# Shaping a helical minibinder against a bAvd-like protein

The target is a bacterial bAvd-like domain-containing protein, of which the sequence here may be a single domain. Its binding site is a mostly helical surface that mixes aliphatic and aromatic side chains with polar and charged ones.

Target sequence: MSLDKLQVYTKTSDYMCWLFPITTAFPKAQRFVLAQRIENTVLSIIECIIESNASRQKVPLIRQALTKLEVLQVLMRFAKDQRFVSLKQYEISSQRLAEIGRLLGGWMRQARQHESRSNPHAQSKPLGGQFGNPG

The starting design is a helical minibinder of 90 residues: VFDEYQIMAMIPILIFNAMQVARRIKILEDEREELEEGEEEDEEEEYGEDREDEEEELEREIEAAEEYLRELEEQIARLKRLLREAEEEA

Predicted complex (target, then binder):
């Protein structure tokens, strides 16, 4: 396992542990809807990371993790707007998620270079225009 | 022998389970608070025995869930230690 892959797993797992008491403290009614959605999204990101590490075709899985990370950022903003999460908690969350995003972006660039060497024809088809930001 | 990837896959699943157990504890604690509020509203209708049984059962459920949560937290800590030791050997 490369150092970058281990770092992104560790940072995402640590984020989940950090998030634990925060979503548990959500108000009763919203705990079932927003808290569960946030928790499931984080778990889905970690699952993408683990599956990508075991796959030879890593780019689609890393892209899924990045997409879910964007959803998670939106969900955490909603939680802050509803005051389920404090401004300070939201700022910490944004910093941690930005770091995870940079690690995923670096991993995707590395995976694209490896896949381009293995399949030269793939170099003429850039992957999705909707992800033009290398992170 | 657990390999590093098996440990990595287990940790987030256990954390997710712990989140669900913690949510159950909050629900049970809210029910306990509602029972206490009912007593303050002067609902002393002759059935004190039934209310006392409900309170005892609720307390047992909270204690059982808290013990299970502690067990999950211990398992998570053990797996994190194993993962750290595996990384140090590499």
């Amino acid at each position: 396992m490369s150092l970058d892959k281990l770092q992104v797993y560790t940072k995402t797992s640590d984020y989940m542990c950090w998030l634990f008491p925060i979503t548990t403290a959500f108000p009763k009614a919203q705990r079932f809807v927003l808290a569960q959605r946030i928790e499931n999204t984080v778990l889905s990101i970690i699952e993408c990371i683990i599956e990508s590490n075991a796959s030879r075709q890593k780019v689609p899985l890393i892209r899924q993790a990045l997409t879910k990370l964007e959803v998670l950022q939106v969900l955490m903003r909603f939680a802050k707007d509803q005051r389920f999460v404090s401004l300070k908690q939201y700022e910490i969350s944004s910093q941690r998620l930005a770091e995870i995003g940079r690690l995923l972006g670096g991993w995707m660039r590395q995976a694209r270079q490896h896949e381009s060497r293995s399949n030269p024809h793939a170099q003429s088809k850039p992957l999705g225009g909707q992800f033009g930001n290398p992170g | 022998v657990f390999d590093e990837y098996q440990i990595m896959a287990m940790i987030p699943i256990l954390i997710f389970n712990a989140m669900q157990v913690a949510r159950r504890i909050k629900i049970l604690e809210d029910e306990r608070e509602e029972l206490e509020e009912g007593e303050e509203e002067d609902e002393e209708e002759e059935y004190g025995e039934d209310r006392e049984d409900e309170e005892e059962e609720l307390e047992r459920e909270i204690e059982a869930a808290e013990e299970y949560l502690r067990e999950l937290e211990e398992q998570i800590a053990r797996l994190k230690r194993l993962l750290r030791e595996a990384e140090e050997e590499a």

All structures and binding effects described here are computed, not measured. Each step tests substitutions against the baseline, the best design so far.

## 1. Binder positions 5 and 22

The Y5→M/A22→S variant is predicted to bind less strongly and is discarded. Methionine cannot reproduce the tyrosine's hydrogen bond to target N53, while serine brings a hydroxyl to a nonpolar contact with target F20. Either could matter, but the variant's placement is uncertain.

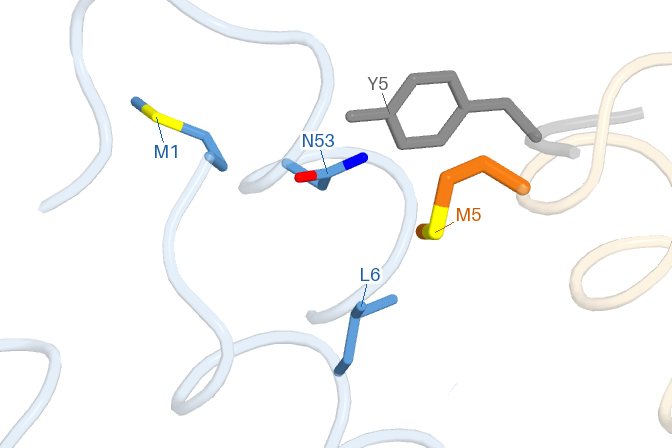
Y5→M beside target M1, L6 and N53, with the old side chain gray, the new one orange and target residues blue. These views use one predicted model apiece and draw its polar contacts as dashes; the text follows the consensus of the predictions, so the two can differ.

## 2. Binder positions 5, 23 and 26

Consider Y5→S/R23→E/K26→R, which greatly worsens predicted binding and is dropped. No reliable arrangement emerges. In the baseline, binder R23 lies against target F32 and forms a salt bridge with E39, so glutamate may turn attraction into repulsion. Binder contacts from Y5 to target N53 and from K26 to target T24 are also at risk.

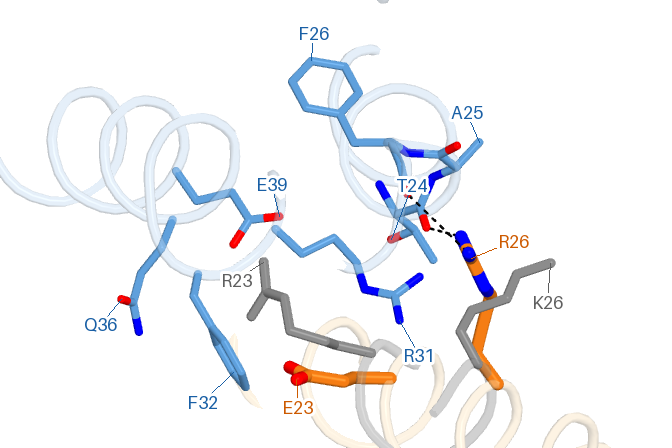
R23→E/K26→R with target T24, R31, F32 and E39.

## 3. Binder positions 5, 9 and 19

If the binder undergoes Y5→Q/A9→E/M19→L, its complex is expected to form more readily, and this variant becomes the baseline. Glutamine gives up target M1 but keeps the hydrogen bond to N53 and adds one to the I50 backbone, a role suited to an amide that both donates and accepts. Leucine retains target F20 and E39 while losing M16. Glutamate, like the alanine before it, only grazes target I50. The individual contributions are not separated.

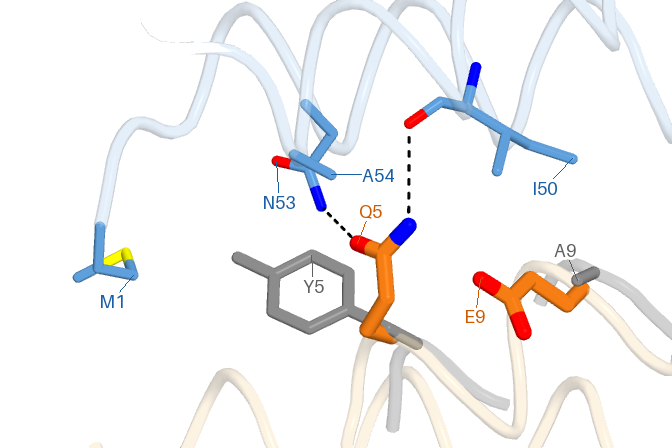
Y5→Q/A9→E with target M1, I50, N53 and A54.

## 4. Binder positions 15, 19 and 90

Owing to I15→V/L19→E/A90→R, the modelled complex weakens sharply and has no dependable geometry. The baseline stands. Binder L19 rests on target F20 and E39, where a carboxylate would probably be both desolvated and repelled. Valine also shortens the side chain reaching target M16, C17 and F20. Binder A90 has no lasting contact to lose.

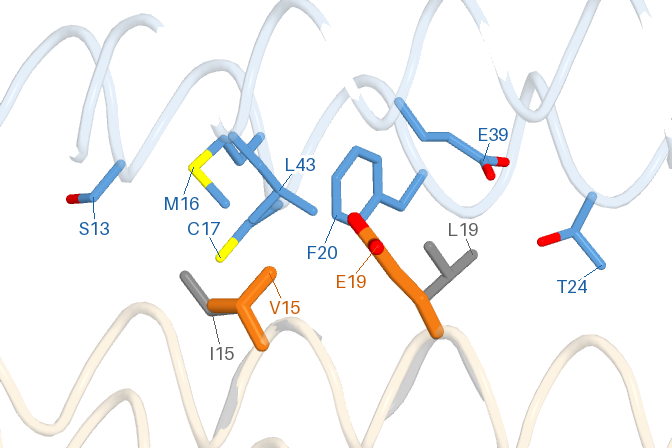
I15→V/L19→E overlaid on the baseline pose, near target M16, C17, F20 and E39.

## 5. Binder positions 8, 83 and 87

The M8→R/L83→F/E87→D variant is predicted to bind far less strongly and is set aside. With its position unresolved, only the old contacts offer clues. Arginine may bury a charge where binder M8 meets target Y9 and N53, phenylalanine may crowd target L6 and Y9, and the shorter aspartate may fit L6 less well.

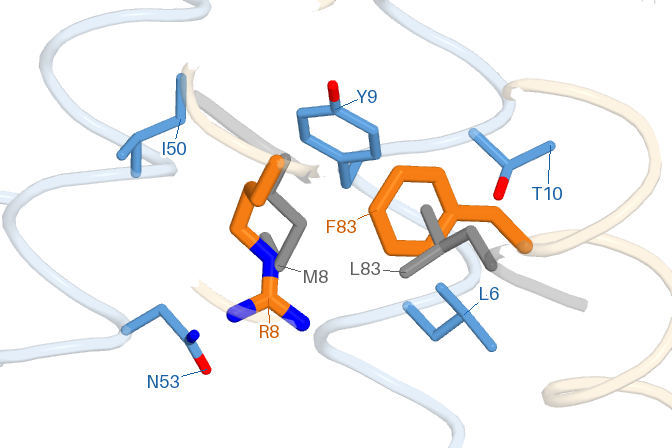
M8→R/L83→F overlaid on the baseline pose, near target L6, Y9 and N53.

## 6. Binder positions 34, 83 and 84

Consider E34→Q/L83→M/R84→Q, which makes computed binding much worse, yields no trustworthy pose and is rejected. Binder E34 and R84 merely brush target K28 and T10, respectively, whereas L83 nestles against target L6 and Y9. Together with step 5, this suggests a preference for leucine's compact, branched shape, although neither step isolates it.

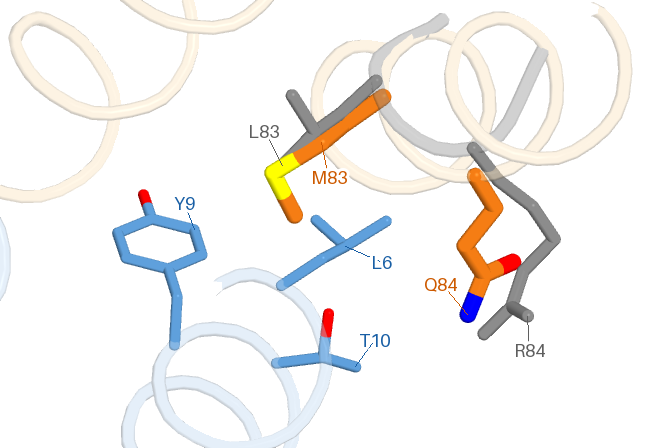
L83→M/R84→Q overlaid on the baseline pose, near target L6, Y9 and T10.

## 7. Binder positions 5, 8 and 19

If the binder undergoes Q5→F/M8→L/L19→M, its complex is expected to form less readily, so the baseline remains. Phenylalanine lies against target I50 and A54 but forfeits glutamine's hydrogen bonds. Binder L8 keeps target Y9 and loses N53, while M19 regains target M16. The new packing apparently fails to repay the losses around target N53.

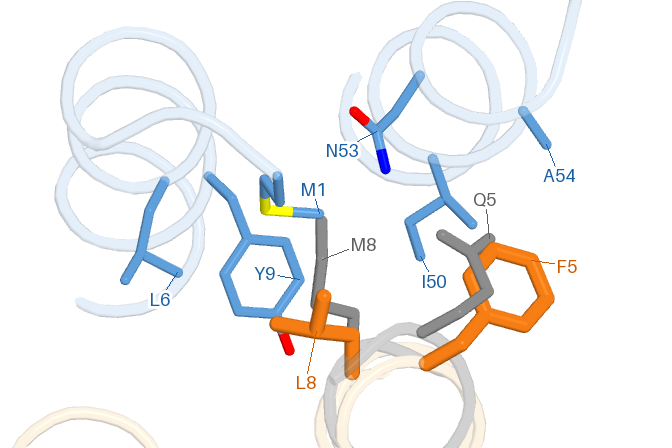
Q5→F/M8→L with target Y9, I50, N53 and A54.

## 8. Binder positions 5, 26 and 76

Owing to Q5→V/K26→D/I76→M, the predicted complex weakens greatly, and the variant, which cannot be placed reliably, is dropped. Valine's side chain cannot hydrogen-bond to target I50 or N53, a plausible cost. Aspartate might relieve repulsion between binder K26 and target R31, but could sacrifice lysine's packing with T24 and R31. Binder I76 only skims target C17.

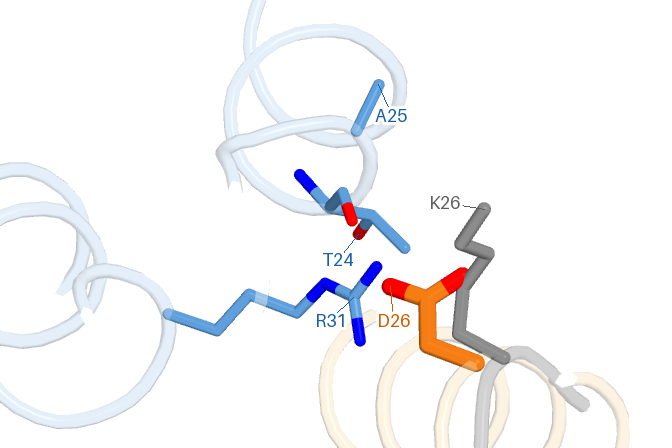
K26→D overlaid on the baseline pose, near target T24, A25 and R31.

## 9. Binder positions 15, 22 and 87

The I15→L/A22→L/E87→F variant is predicted to bind more strongly and becomes the baseline. Where alanine scarcely reaches target T24, binder L22 covers F20, P21 and T24. Binder F87 extends the contact with target L6 to M1 and K5. Binder L15 keeps target M16, exchanging C17 and F20 for S13. Broader nonpolar coverage probably explains the shared gain.

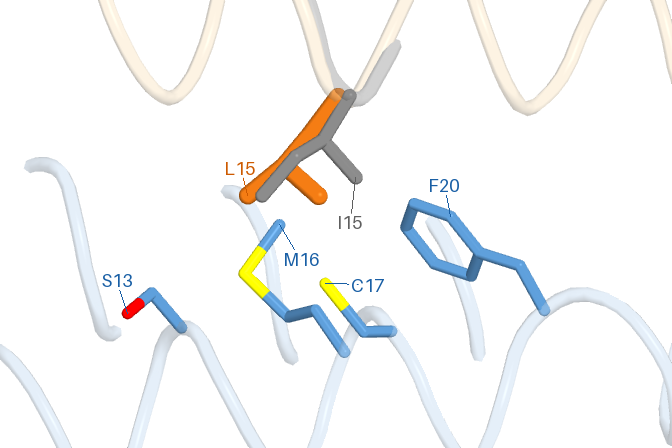
I15→L with target S13, M16, C17 and F20.

## 10. Binder positions 8 and 87

Consider M8→A/F87→W, which severely worsens modelled binding and is not kept. Alanine preserves packing and the backbone hydrogen bond with target Y9 but falls short of I50 and N53. Tryptophan retains target L6 and gains Y9, yet leaves M1 and K5. Lost reach and poorly fitting bulk may both contribute.

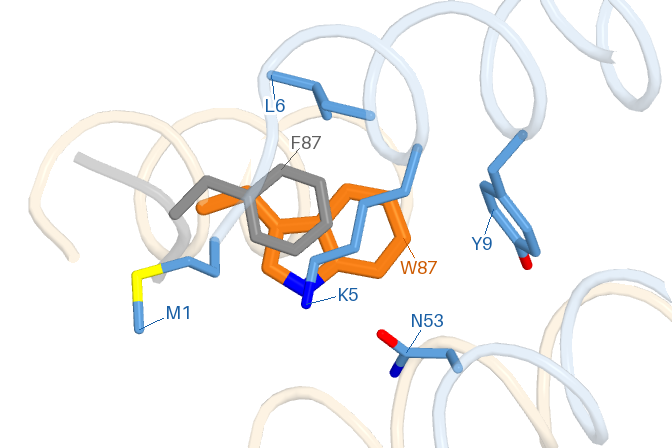
F87→W with target M1, K5, L6 and Y9.

## 11. Binder positions 4 and 9

If the binder undergoes E4→D/E9→R, its complex is expected to form about as readily, and the baseline is unchanged. Aspartate loses the salt bridge to target K5, the hydrogen bond to N53 and the packing with M1. Arginine only brushes target I50 and A54, while binder Q5 gains contact with A54. The lost interactions seem either modest or compensated.

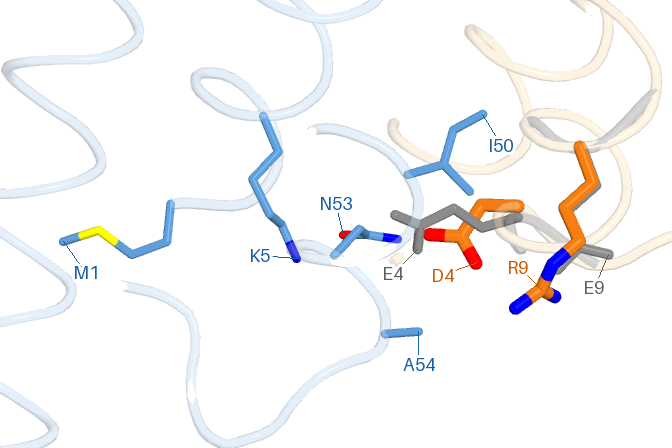
E4→D/E9→R with target M1, K5, I50, N53 and A54.

## 12. Binder positions 4 and 30

Owing to E4→N/D30→M, the computed complex weakens, and the baseline stays. Asparagine makes no persistent contact, and methionine trades a salt bridge with target R31 for a glancing touch on K28. Since step 11 tolerates losing the bridge to target K5, the cost may lie at binder position 30 or in removing negative charge more generally.

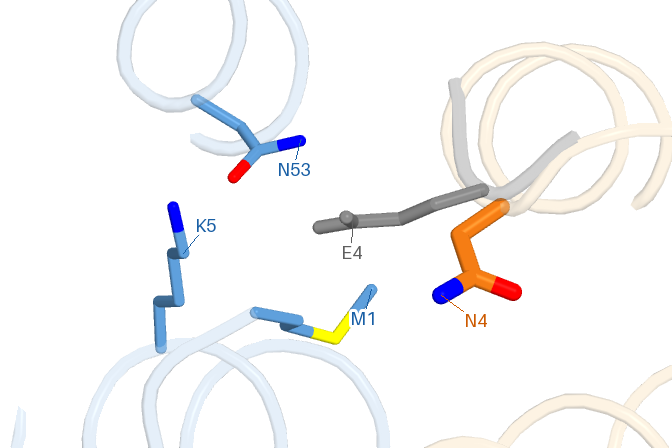
E4→N with target M1, K5 and N53.

## 13. Binder positions 26, 80 and 87

The K26→Q/K80→F/F87→D variant is predicted to bind much less strongly and is discarded. Binder F80 meets target T10 and S13 but lacks lysine's salt bridge to D14. Aspartate keeps only target L6 from the patch that phenylalanine covers. Glutamine removes both packing and charge repulsion at target R31, but any benefit appears outweighed.

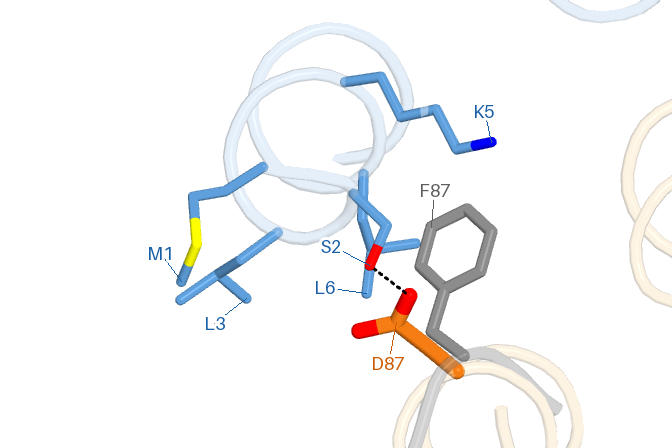
F87→D with target M1, S2, L3, K5 and L6.

## 14. Binder positions 12 and 18

Consider P12→L/A18→M, which improves predicted binding and enters the baseline. Leucine holds target I50 while losing I46, and methionine reaches target C17, where alanine has no stable contact. Replacing proline also restores a backbone NH and may steady the first helix. Either the added packing or a more regular helix could account for the gain.

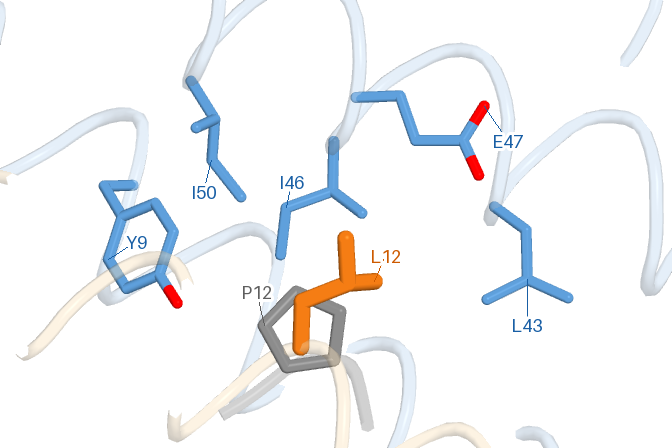
P12→L with target Y9, I46 and I50.

## 15. Binder positions 35, 41 and 44

If the binder undergoes L35→G/E41→R/E44→V, its complex is expected to form about as readily, and the baseline is retained. None of these positions consistently engages the target before or after, which probably explains why such different chemistry is tolerated.

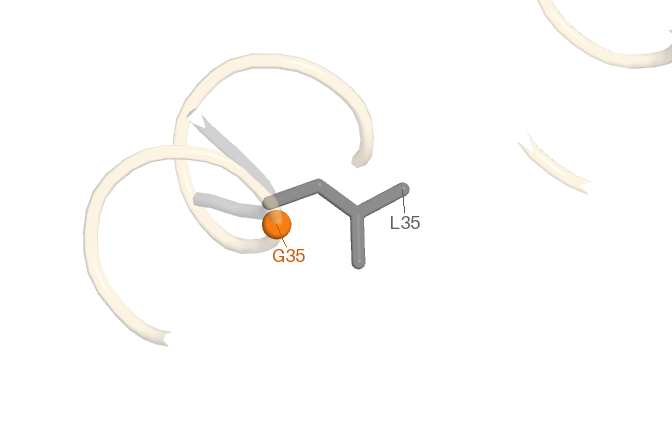
L35→G, with no target residue near enough to draw.

## 16. Binder positions 7, 56 and 88

With I7→L/E56→A/E88→A, the modelled complex holds much as before, and the substitutions are not adopted. Leucine gains only a faint touch on target Y9. Binder positions 56 and 88 have no sustained contact as either glutamate or alanine.

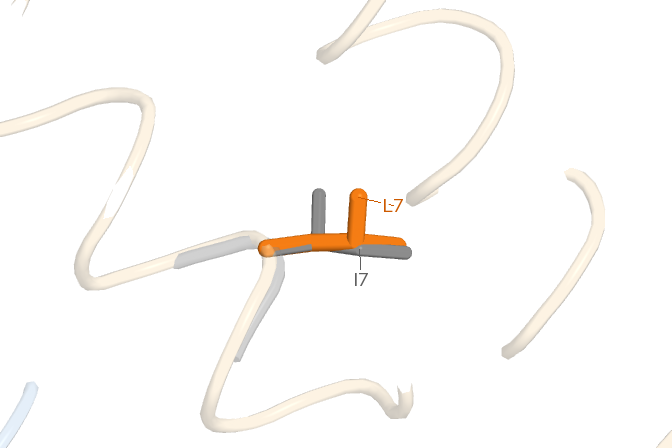
I7→L, shown with no target residue in drawing range.

## What this target wants from a binder

The best design comes from step 14 and is predicted to bind far better than the start. It carries Y5→Q/A9→E/P12→L/I15→L/A18→M/M19→L/A22→L/E87→F.

Final sequence: VFDEQQIMEMILILLFNMLQVLRRIKILEDEREELEEGEEEDEEEEYGEDREDEEEELEREIEAAEEYLRELEEQIARLKRLLREAFEEA

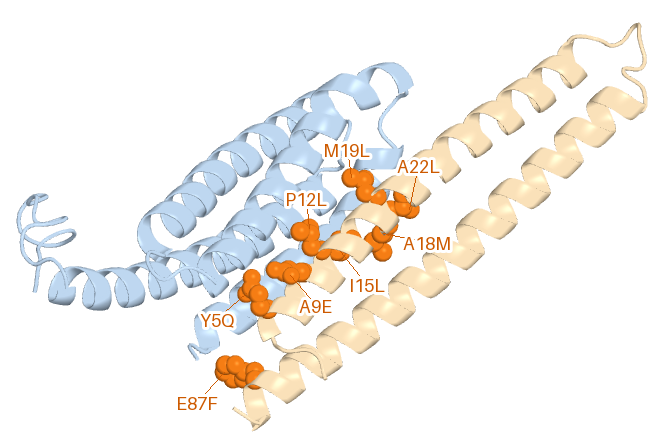
The final complex, with the target pale blue, the binder pale orange and side chains that differ from the start as orange spheres.

The predictions favor a nonpolar stripe along the binder's first helix. A long, flexible M8 spans target Y9, I50 and N53, supported by binder I11 and L12. Binder L15 and M18 cover target S13, M16 and C17, while L19 and L22 meet target F20. On the second helix, branched L83 fits target L6 and Y9, and aromatic F87 covers the target's N-terminus.

The favored polar residues have specific partners. The amide of binder Q5 bonds to target N53 and the I50 backbone, and basic R23 and K80 pair with target E39 and D14, respectively. Binder E4 pairs with target K5, though that bridge seems less essential.

Because the substitutions come in groups, each preference is an inference. The predictions disfavor charges at binder positions 8 and 19, acids at 23 and 87, a nonpolar residue at 5, a truncated side chain at 8, and replacement of L83 or K80. Changes confined to positions outside the interface offer little.